The surface this nanobody covers is a mostly helical face of a bacterial ferritin-like domain-containing protein, where leucine, isoleucine and tyrosine side chains lie among charged ones.

Target sequence: MPAVTPKPVKTSDEAEDMLRFDLENEKETIRNYRRRIKQADELNEFALGEDLREILRDEQDHLNALATALGIDTPDPGIAD

Starting nanobody: QVQLQESGGGLVQPGGSLRLSCAASGSTSSIIIIGWYRQAPGKQREQVATIYGNLFTDYADSVKGRFTISRDNAKNTVYLQMNSLKPEDTAVYYCNALYKVSPRSFSSSWGQGTQVTVSS

Folding the sequences together gives this model.
């Protein structure tokens, strides 16, 4: 799922709140991609799985960038249950 | 490049139904992920329903059991069947496609949006 970057906010507190919101959305997005990659592998849908892995790499970079902007270590999104 | 056009929005009573359409054109064979998002006034855009390839569907918890996403590859169209509509479903609904432009390079396209208003 592509990330949606909101417009810059007017204050530093509002900017941090938006970044934290984006971080949580990105974590959920990465969890969903991890789950769908695993399912694609189970079904031998390797072409889809390859495309999802490439997209996931970009989403991981975005998560790292959000964590950097917040001054925190990149969190582990986990894997879908 | 992929272009998307939504249609099917409108005014409906609570409990009613609508079917949204998202017609895709251009490099449609490059589409990997396509789905529906919505944005209510004063809120951030949120995911509603998504298809990965032709296989997996995801739904927001708030719409599970009421909304169904489907895809007609022959028409390059994705549908959102919305049943048991509630006032909180009122929003502009957007179609989004994520597609491959070259190896390791992806882009996304948004439609213009279609208004859904659920009101008694």
């Amino acid at each position: 799922m592509p990330a949606v970057t909101p417009k810059p906010v007017k204050t530093s507190d509002e900017a941090e709140d938006m970044l934290r919101f984006d971080l949580e959305n990105e974590k959920e997005t990465i969890r969903n991609y991890r789950r769908r990659i695993k399912q694609a592998d189970e079904l031998n849908e390797f072409a889809l799985g390859e495309d999802l892995r490439e997209i996931l790499r970009d989403e991981q970079d975005h998560l790292n960038a959000l964590a950097t902007a917040l001054g925190i270590d990149t969190p582990d999104p986990g894997i879908a249950d | 490049q992929v272009q998307l056009q939504e249609s099917g929005g409108g005014l409906v009573q609570p409990g009613g139904s609508l079917r949204l359409s998202c017609a895709a054109s251009g490099s449609t064979s490059s589409i990997i992920i396509i789905g529906w998002y919505r944005q209510a006034p004063g809120k951030q855009r949120e995911q509603v329903a998504t298809i990965y390839g032709n296989l997996f569907t995801d739904y927001a918890d708030s719409v599970k059991g009421r909304f169904t996403i489907s895809r007609d590859n022959a028409k390059n169209t994705v549908y959102l069947q919305m049943n048991s509509l509630k006032p909180e479903d009122t929003a502009v609904y957007y179609c989004n496609a994520l597609y491959k432009v070259s190896p390791r390079s992806f882009s996304s396209s948004w439609g213009q949006g279609t208004q859904v208003t659920v009101s008694s």

Residues are numbered sequentially along each chain, not by an antibody scheme, and every replacement is made in the binder. All structures and outcomes here are computed predictions, and none has been confirmed by experiment. Each round is compared with the current lead, which is at first the starting nanobody.

Binder G53, in CDR2, only grazes target L48. What does G53E do?

Result: It is expected to hurt badly, and no reliable binding arrangement emerges. Glutamate may be too bulky here, or its charge may sit poorly near target L48 and D51.

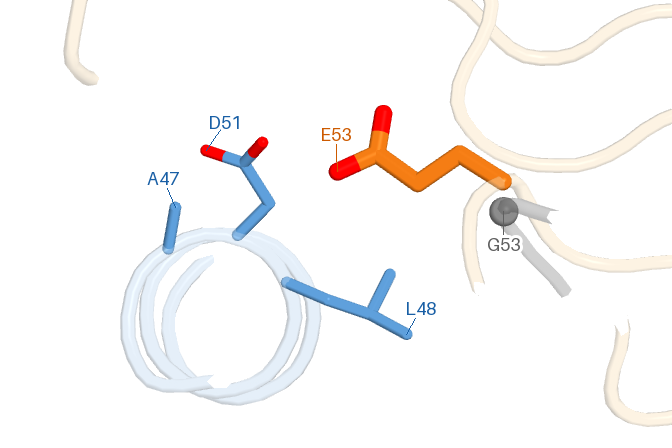
G53E laid onto the earlier pose near target A47, L48 and D51, with the old residue gray, the new one orange and the target blue. In every panel, a dashed line is a polar contact in that particular model; the text goes by what most predictions agree on, which may be fewer bonds.

In CDR3, binder K100 forms a salt bridge with target D51. How does the uncharged K100M compare?

Result: Predicted binding is about the same, and lysine stays. Methionine hardly reaches D51, which suggests that the bridge adds little, as is common for ion pairs exposed to water.

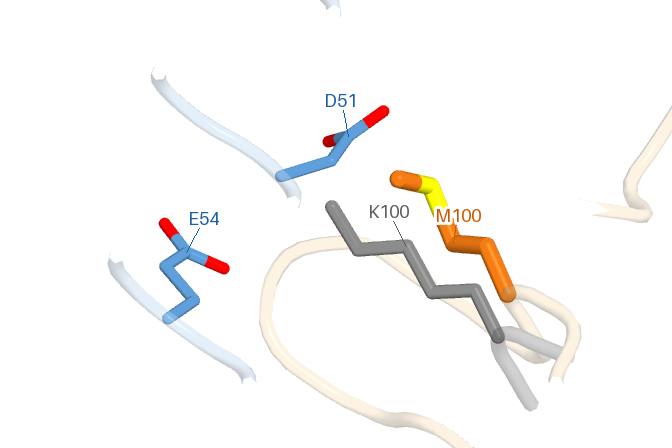
K100M beside target D51 and E54.

Binder L98, also in CDR3, rests against target P2 and I55. What happens with the smaller, more polar L98T?

Result: This is expected to help, and it joins the current lead. Threonine only brushes target I55, and binder I32 and F56 lose contact with target I55 and L48, respectively. However, binder Q44 gains a hydrogen bond to target D22, binder D58 meets target N32, and binder F106 meets target D51. The shorter side chain may let the surrounding interface settle.

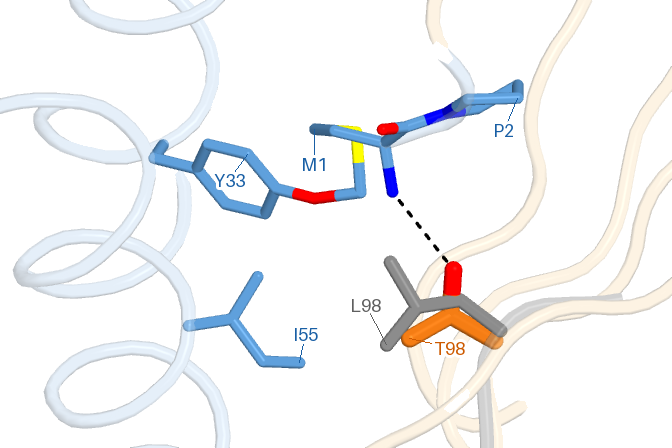
L98T with target M1, P2, Y33 and I55.

Binder I33, in CDR1, packs against target Y33 and L52, while binder K100 pairs with target D51. What comes of I33E together with K100Y?

Result: The pair is expected to hurt severely, leaving no trustworthy model of the complex. Burying a carboxylate against hydrophobic side chains is a plausible cause, though the tyrosine could also contribute.

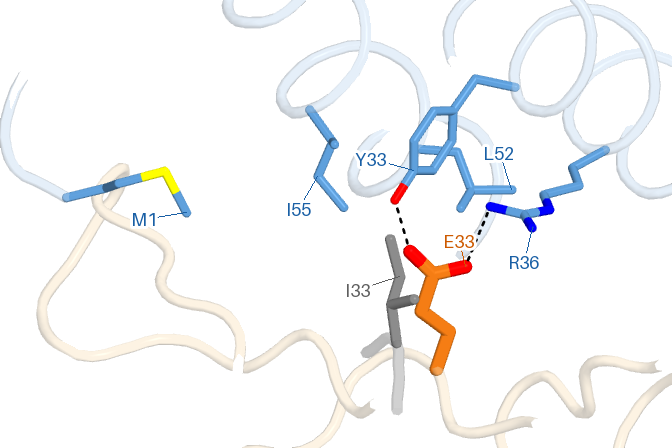
I33E among target M1, Y33, R36, L52 and I55.

What about I33V, which takes one carbon from the binder side chain touching target Y33 and L52?

Result: Valine is expected to help and is carried forward. It keeps target Y33 and lets go of L52, while binder I32 regains target I55 and binder F56 regains target L48. A compact residue here probably lets its neighbours approach more closely.

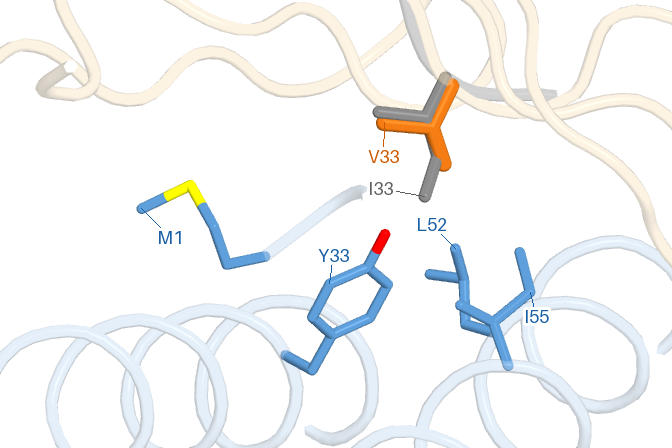
I33V with target M1, Y33, L52 and I55.

Binder Y52, in CDR2, lies against target Y33 and R36, and binder F106, in CDR3, covers target D51, E54 and I55. How do Y52H and F106R fare together?

Result: They are expected to hurt a great deal. Histidine retains only target Y33. Arginine forms salt bridges with target E54 and D58 but no longer covers D51 or I55. The new ion pairs may not repay the lost packing, although either replacement could be responsible.

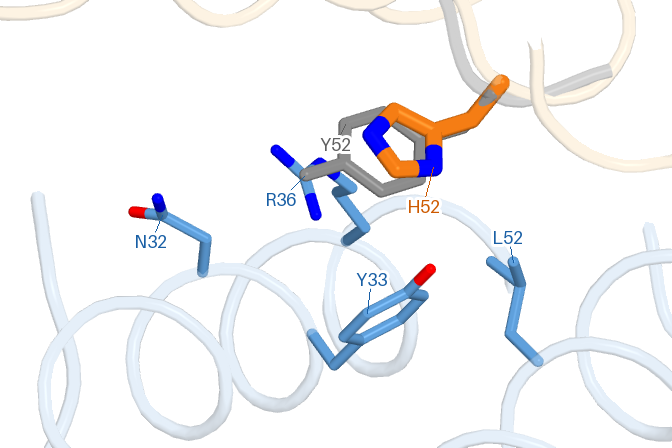
Y52H near target N32, Y33, R36 and L52.

Binder V33 sits against the ring of target Y33. What is the effect of V33K?

Result: It is expected to hurt markedly. Lysine still touches Y33, so the contacts do not explain the drop; a long, charged side chain may be costly in a tight, greasy spot.

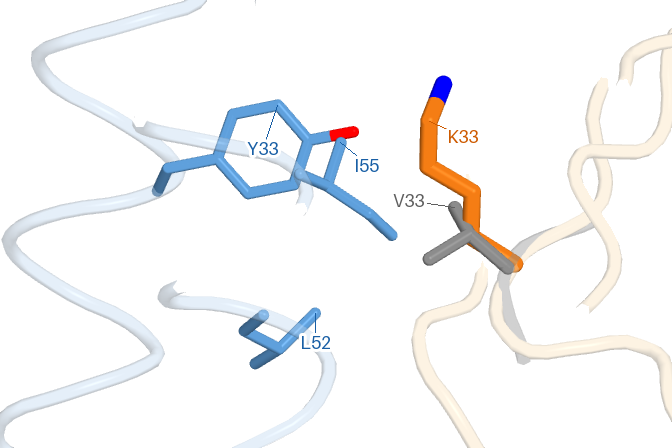
V33K with target Y33, L52 and I55.

And V33F, which puts an aromatic ring where the binder's valine meets target Y33?

Result: This too is expected to hurt badly. Phenylalanine reaches target Y33 and L52, but binder I32 loses target I55, binder Y52 loses target Y33, and binder D58 loses target N32. The ring seems to wedge its neighbours away.

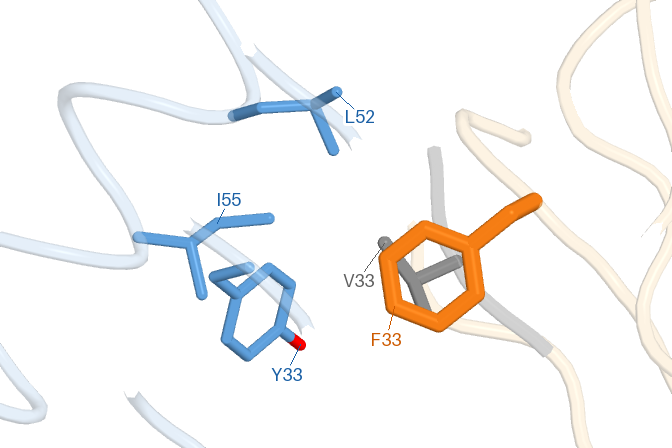
V33F with target Y33, L52 and I55.

Y52F removes only the hydroxyl from the binder ring that contacts target Y33 and R36. Does that matter?

Result: The replacement is expected to hurt considerably. Phenylalanine keeps both partners, although binder F56 slips off target L48. These small differences do not readily account for so large an effect.

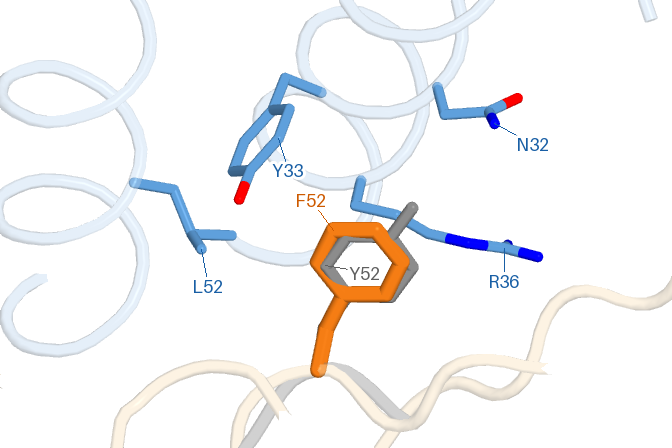
Y52F near target N32, Y33, R36 and L52.

Binder F56, in CDR2, nestles among target R36, Q39, A40, L43 and L48, whereas binder S108, in CDR3, just skims target P2. What follows from F56M with S108D?

Result: The combination is expected to hurt greatly. The binder shifts, and its residues 33 and 52 both leave target Y33. Methionine touches target A40, L43, E45 and L48 but misses R36 and Q39, and aspartate finds no stable partner. A broad ring may fill this hollow better, but the two effects cannot be separated.

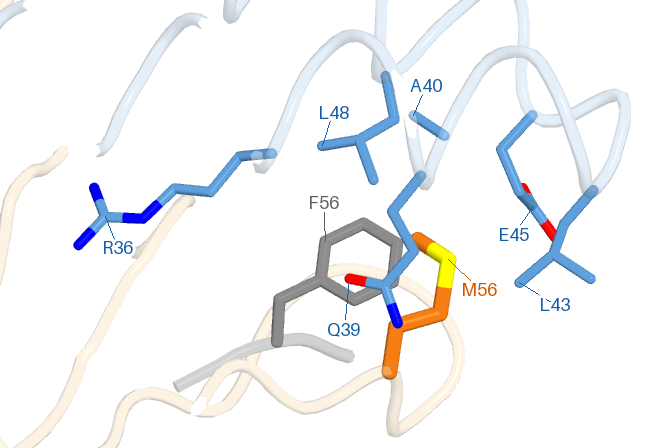
F56M among target R36, Q39, A40, L43, E45 and L48.

How does the design respond when Y52V swaps the binder ring on target Y33 and R36 for a short, branched side chain?

Result: Valine is expected to hurt, though less drastically than phenylalanine. It touches target L52 instead, while binder F56 loses target L48 and binder D58 loses target N32. New contacts, including a salt bridge from binder D58 to target R35, apparently fall short of compensating.

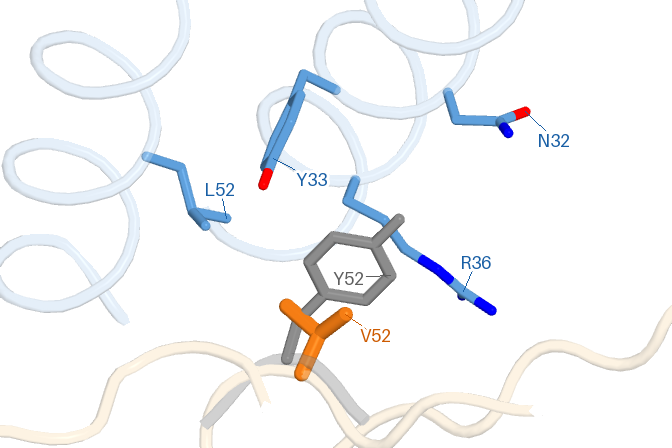
Y52V near target N32, Y33, R36 and L52.

Binder G53 lies just within reach of target L48, and binder D58, also in CDR2, touches target N32 and pairs with R36. What do G53Y and D58H do?

Result: Together they are expected to hurt severely, and no dependable pose is found. Crowding at position 53, loss of the negative charge at 58, or both could be the cause.

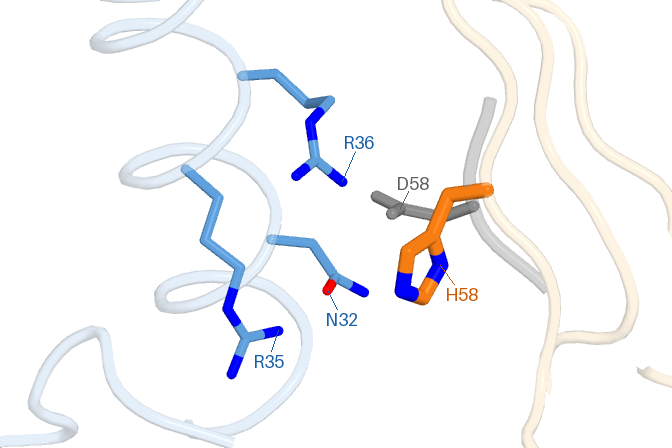
D58H laid onto the earlier pose beside target N32, R35 and R36.

Binder V33 contacts target Y33, and binder D58 contacts target N32 and R36. What if V33F is combined with D58T?

Result: The two are expected to hurt substantially. Phenylalanine again reaches target Y33 and L52 as neighbouring contacts fall away, and threonine touches target R36 without a salt bridge. Since V33F alone fares very poorly, this says little about D58T.

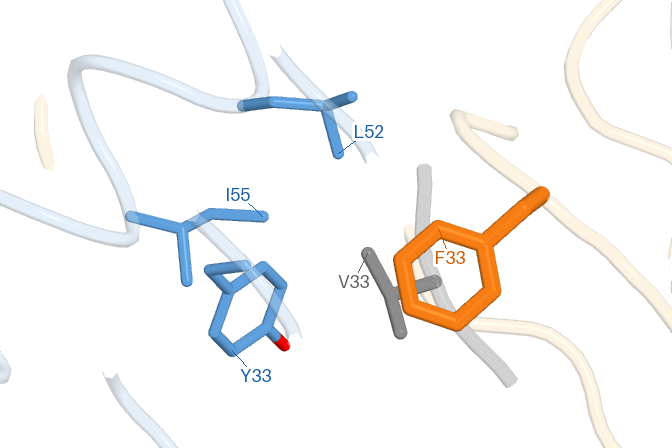
V33F with target Y33, L52 and I55.

With binder Y52 on target Y33 and R36, and binder G53 at the edge of target L48, how do Y52D and G53A fare?

Result: They are expected to hurt heavily, with no credible complex predicted. Aspartate would bring charge close to hydrophobic residues, and even alanine may be too much where the loop has glycine.

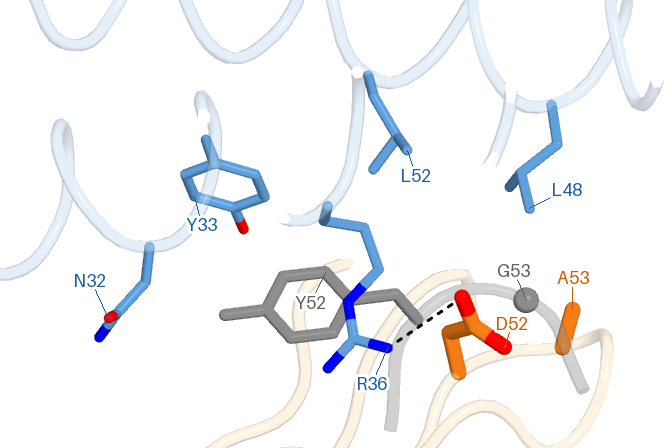
Y52D and G53A near target N32, Y33, R36, L48 and L52.

Now take Y52T with F106Y. The old binder rings contact target Y33 and R36 from position 52, and target D51, E54 and I55 from position 106. What is the outcome?

Result: This pair is expected to help, and both enter the current lead. The binder shifts, placing threonine against target L48 and L52. Tyrosine keeps the phenylalanine's contacts and adds a hydrogen bond to target D51. Target R36 loses its salt bridge with binder D58 but gains packing from binder V33 and a hydrogen bond from framework Y37. The gain may come from this reseating as a whole, and neither replacement can be credited alone.

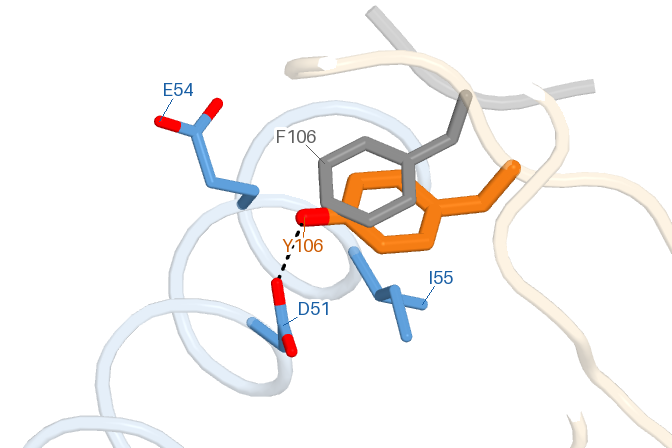
F106Y with target D51, E54 and I55.

Binder T52 now rests on target L48 and L52, and binder Y106 bonds to target D51 while covering E54 and I55. What do T52W and Y106H bring?

Result: They are expected to hurt sharply. The pose moves again, with tryptophan spanning target N32, Y33, R36 and L52, and histidine touching target I55 and hydrogen bonding to target D58. The hydrogen bond to D51 disappears, as do the contacts of binder V33 and Y37 with target R36, so the pair seems to undo the previous reseating.

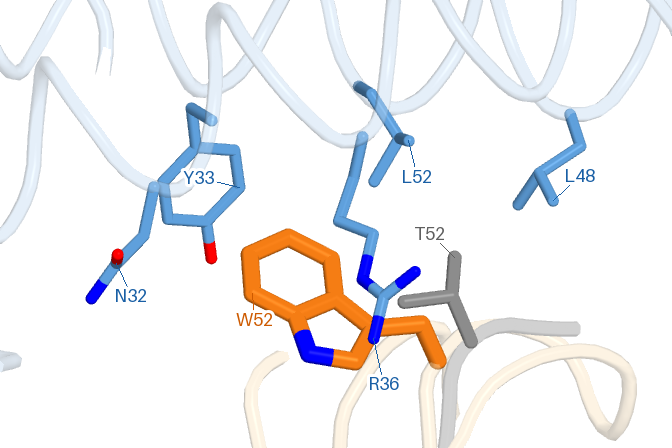
T52W among target N32, Y33, R36, L48 and L52.

In the current lead, binder V33 leans on target R36. What does one more carbon, V33L, do?

Result: Leucine is expected to hurt a lot. It touches target Y33 as well as R36, but binder Q47 loses a backbone hydrogen bond to target E28, and binder R104 loses its salt bridge with target E54. As with phenylalanine, extra bulk here seems to disturb contacts elsewhere.

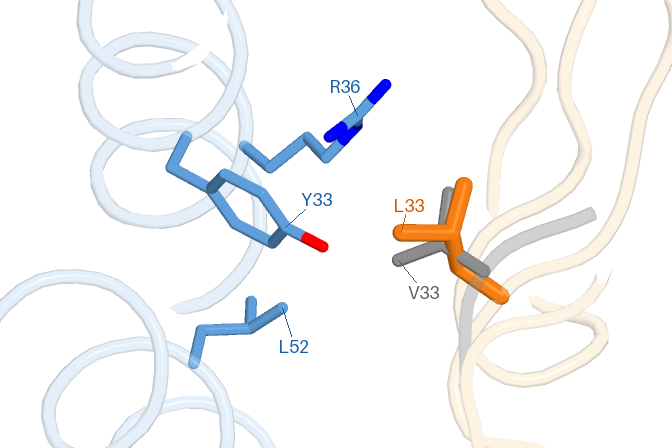
V33L with target Y33, R36 and L52.

Binder D58 now pairs with target R35, and binder Y106 packs on target D51, E54 and I55, hydrogen bonding to the first. What happens with D58G and Y106F?

Result: The pair is expected to hurt severely, and no convincing pose remains. A salt bridge and a hydrogen bond are removed at once, and glycine may loosen the backbone, so the cause cannot be narrowed down.

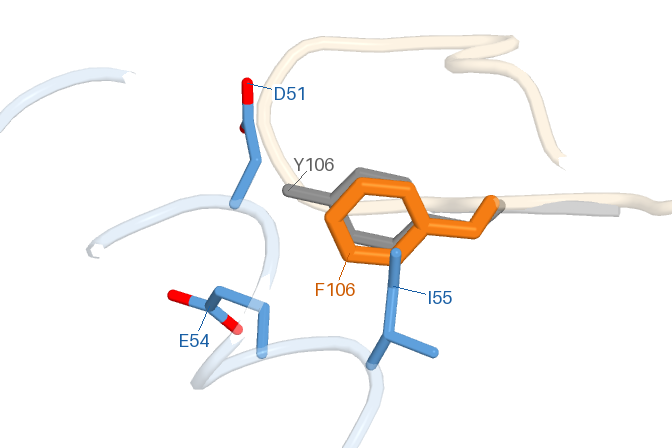
Y106F laid onto the earlier pose beside target D51, E54 and I55.

The best design overall carries I33V, Y52T, L98T and F106Y. Its predicted binding is far better than that of the starting nanobody, and its interface is modelled with confidence.

Final sequence: QVQLQESGGGLVQPGGSLRLSCAASGSTSSIIVIGWYRQAPGKQREQVATITGNLFTDYADSVKGRFTISRDNAKNTVYLQMNSLKPEDTAVYYCNATYKVSPRSYSSSWGQGTQVTVSS

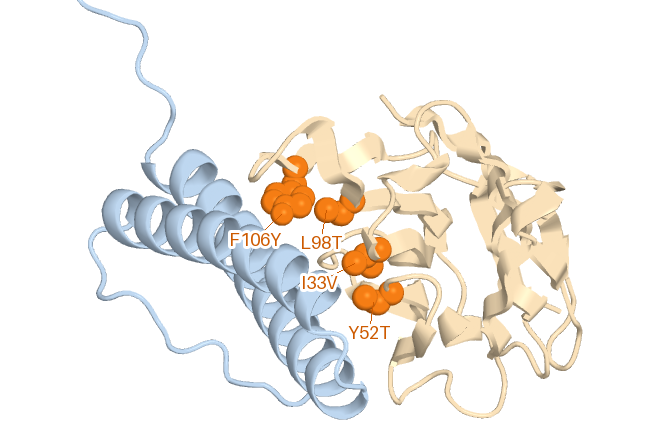
The final complex, with the target pale blue, the binder pale orange and the side chains that differ from the start shown as orange spheres.

On this target, the predictions favor compact side chains in the middle of the interface and aromatic rings on either side. Binder position 33 does best as valine, against target R36. Threonine suits position 98, where it finally hydrogen bonds to target Y33 and touches I55. Threonine also fits position 52, on target L48 and L52, at least when paired with Y106. Binder F56 fills the hollow formed by target R36, Q39, A40 and L43, while binder Y106 and I32 cover target D51 and I55.

Polar contacts complete the modelled interface: binder D58 pairs with target R35, binder R104 with target E54, and framework Y37 and Q47 hydrogen bond to target R36. The bridge from binder K100 to target D51 looked dispensable in the starting design.

The predictions argue against charge or added bulk at binder position 33. Less firmly, because most of the evidence comes from paired replacements, they favor keeping glycine at 53, aspartate at 58 and six-membered rings at 56 and 106. A side chain that touches more of the target is not favored when it costs its neighbours their contacts.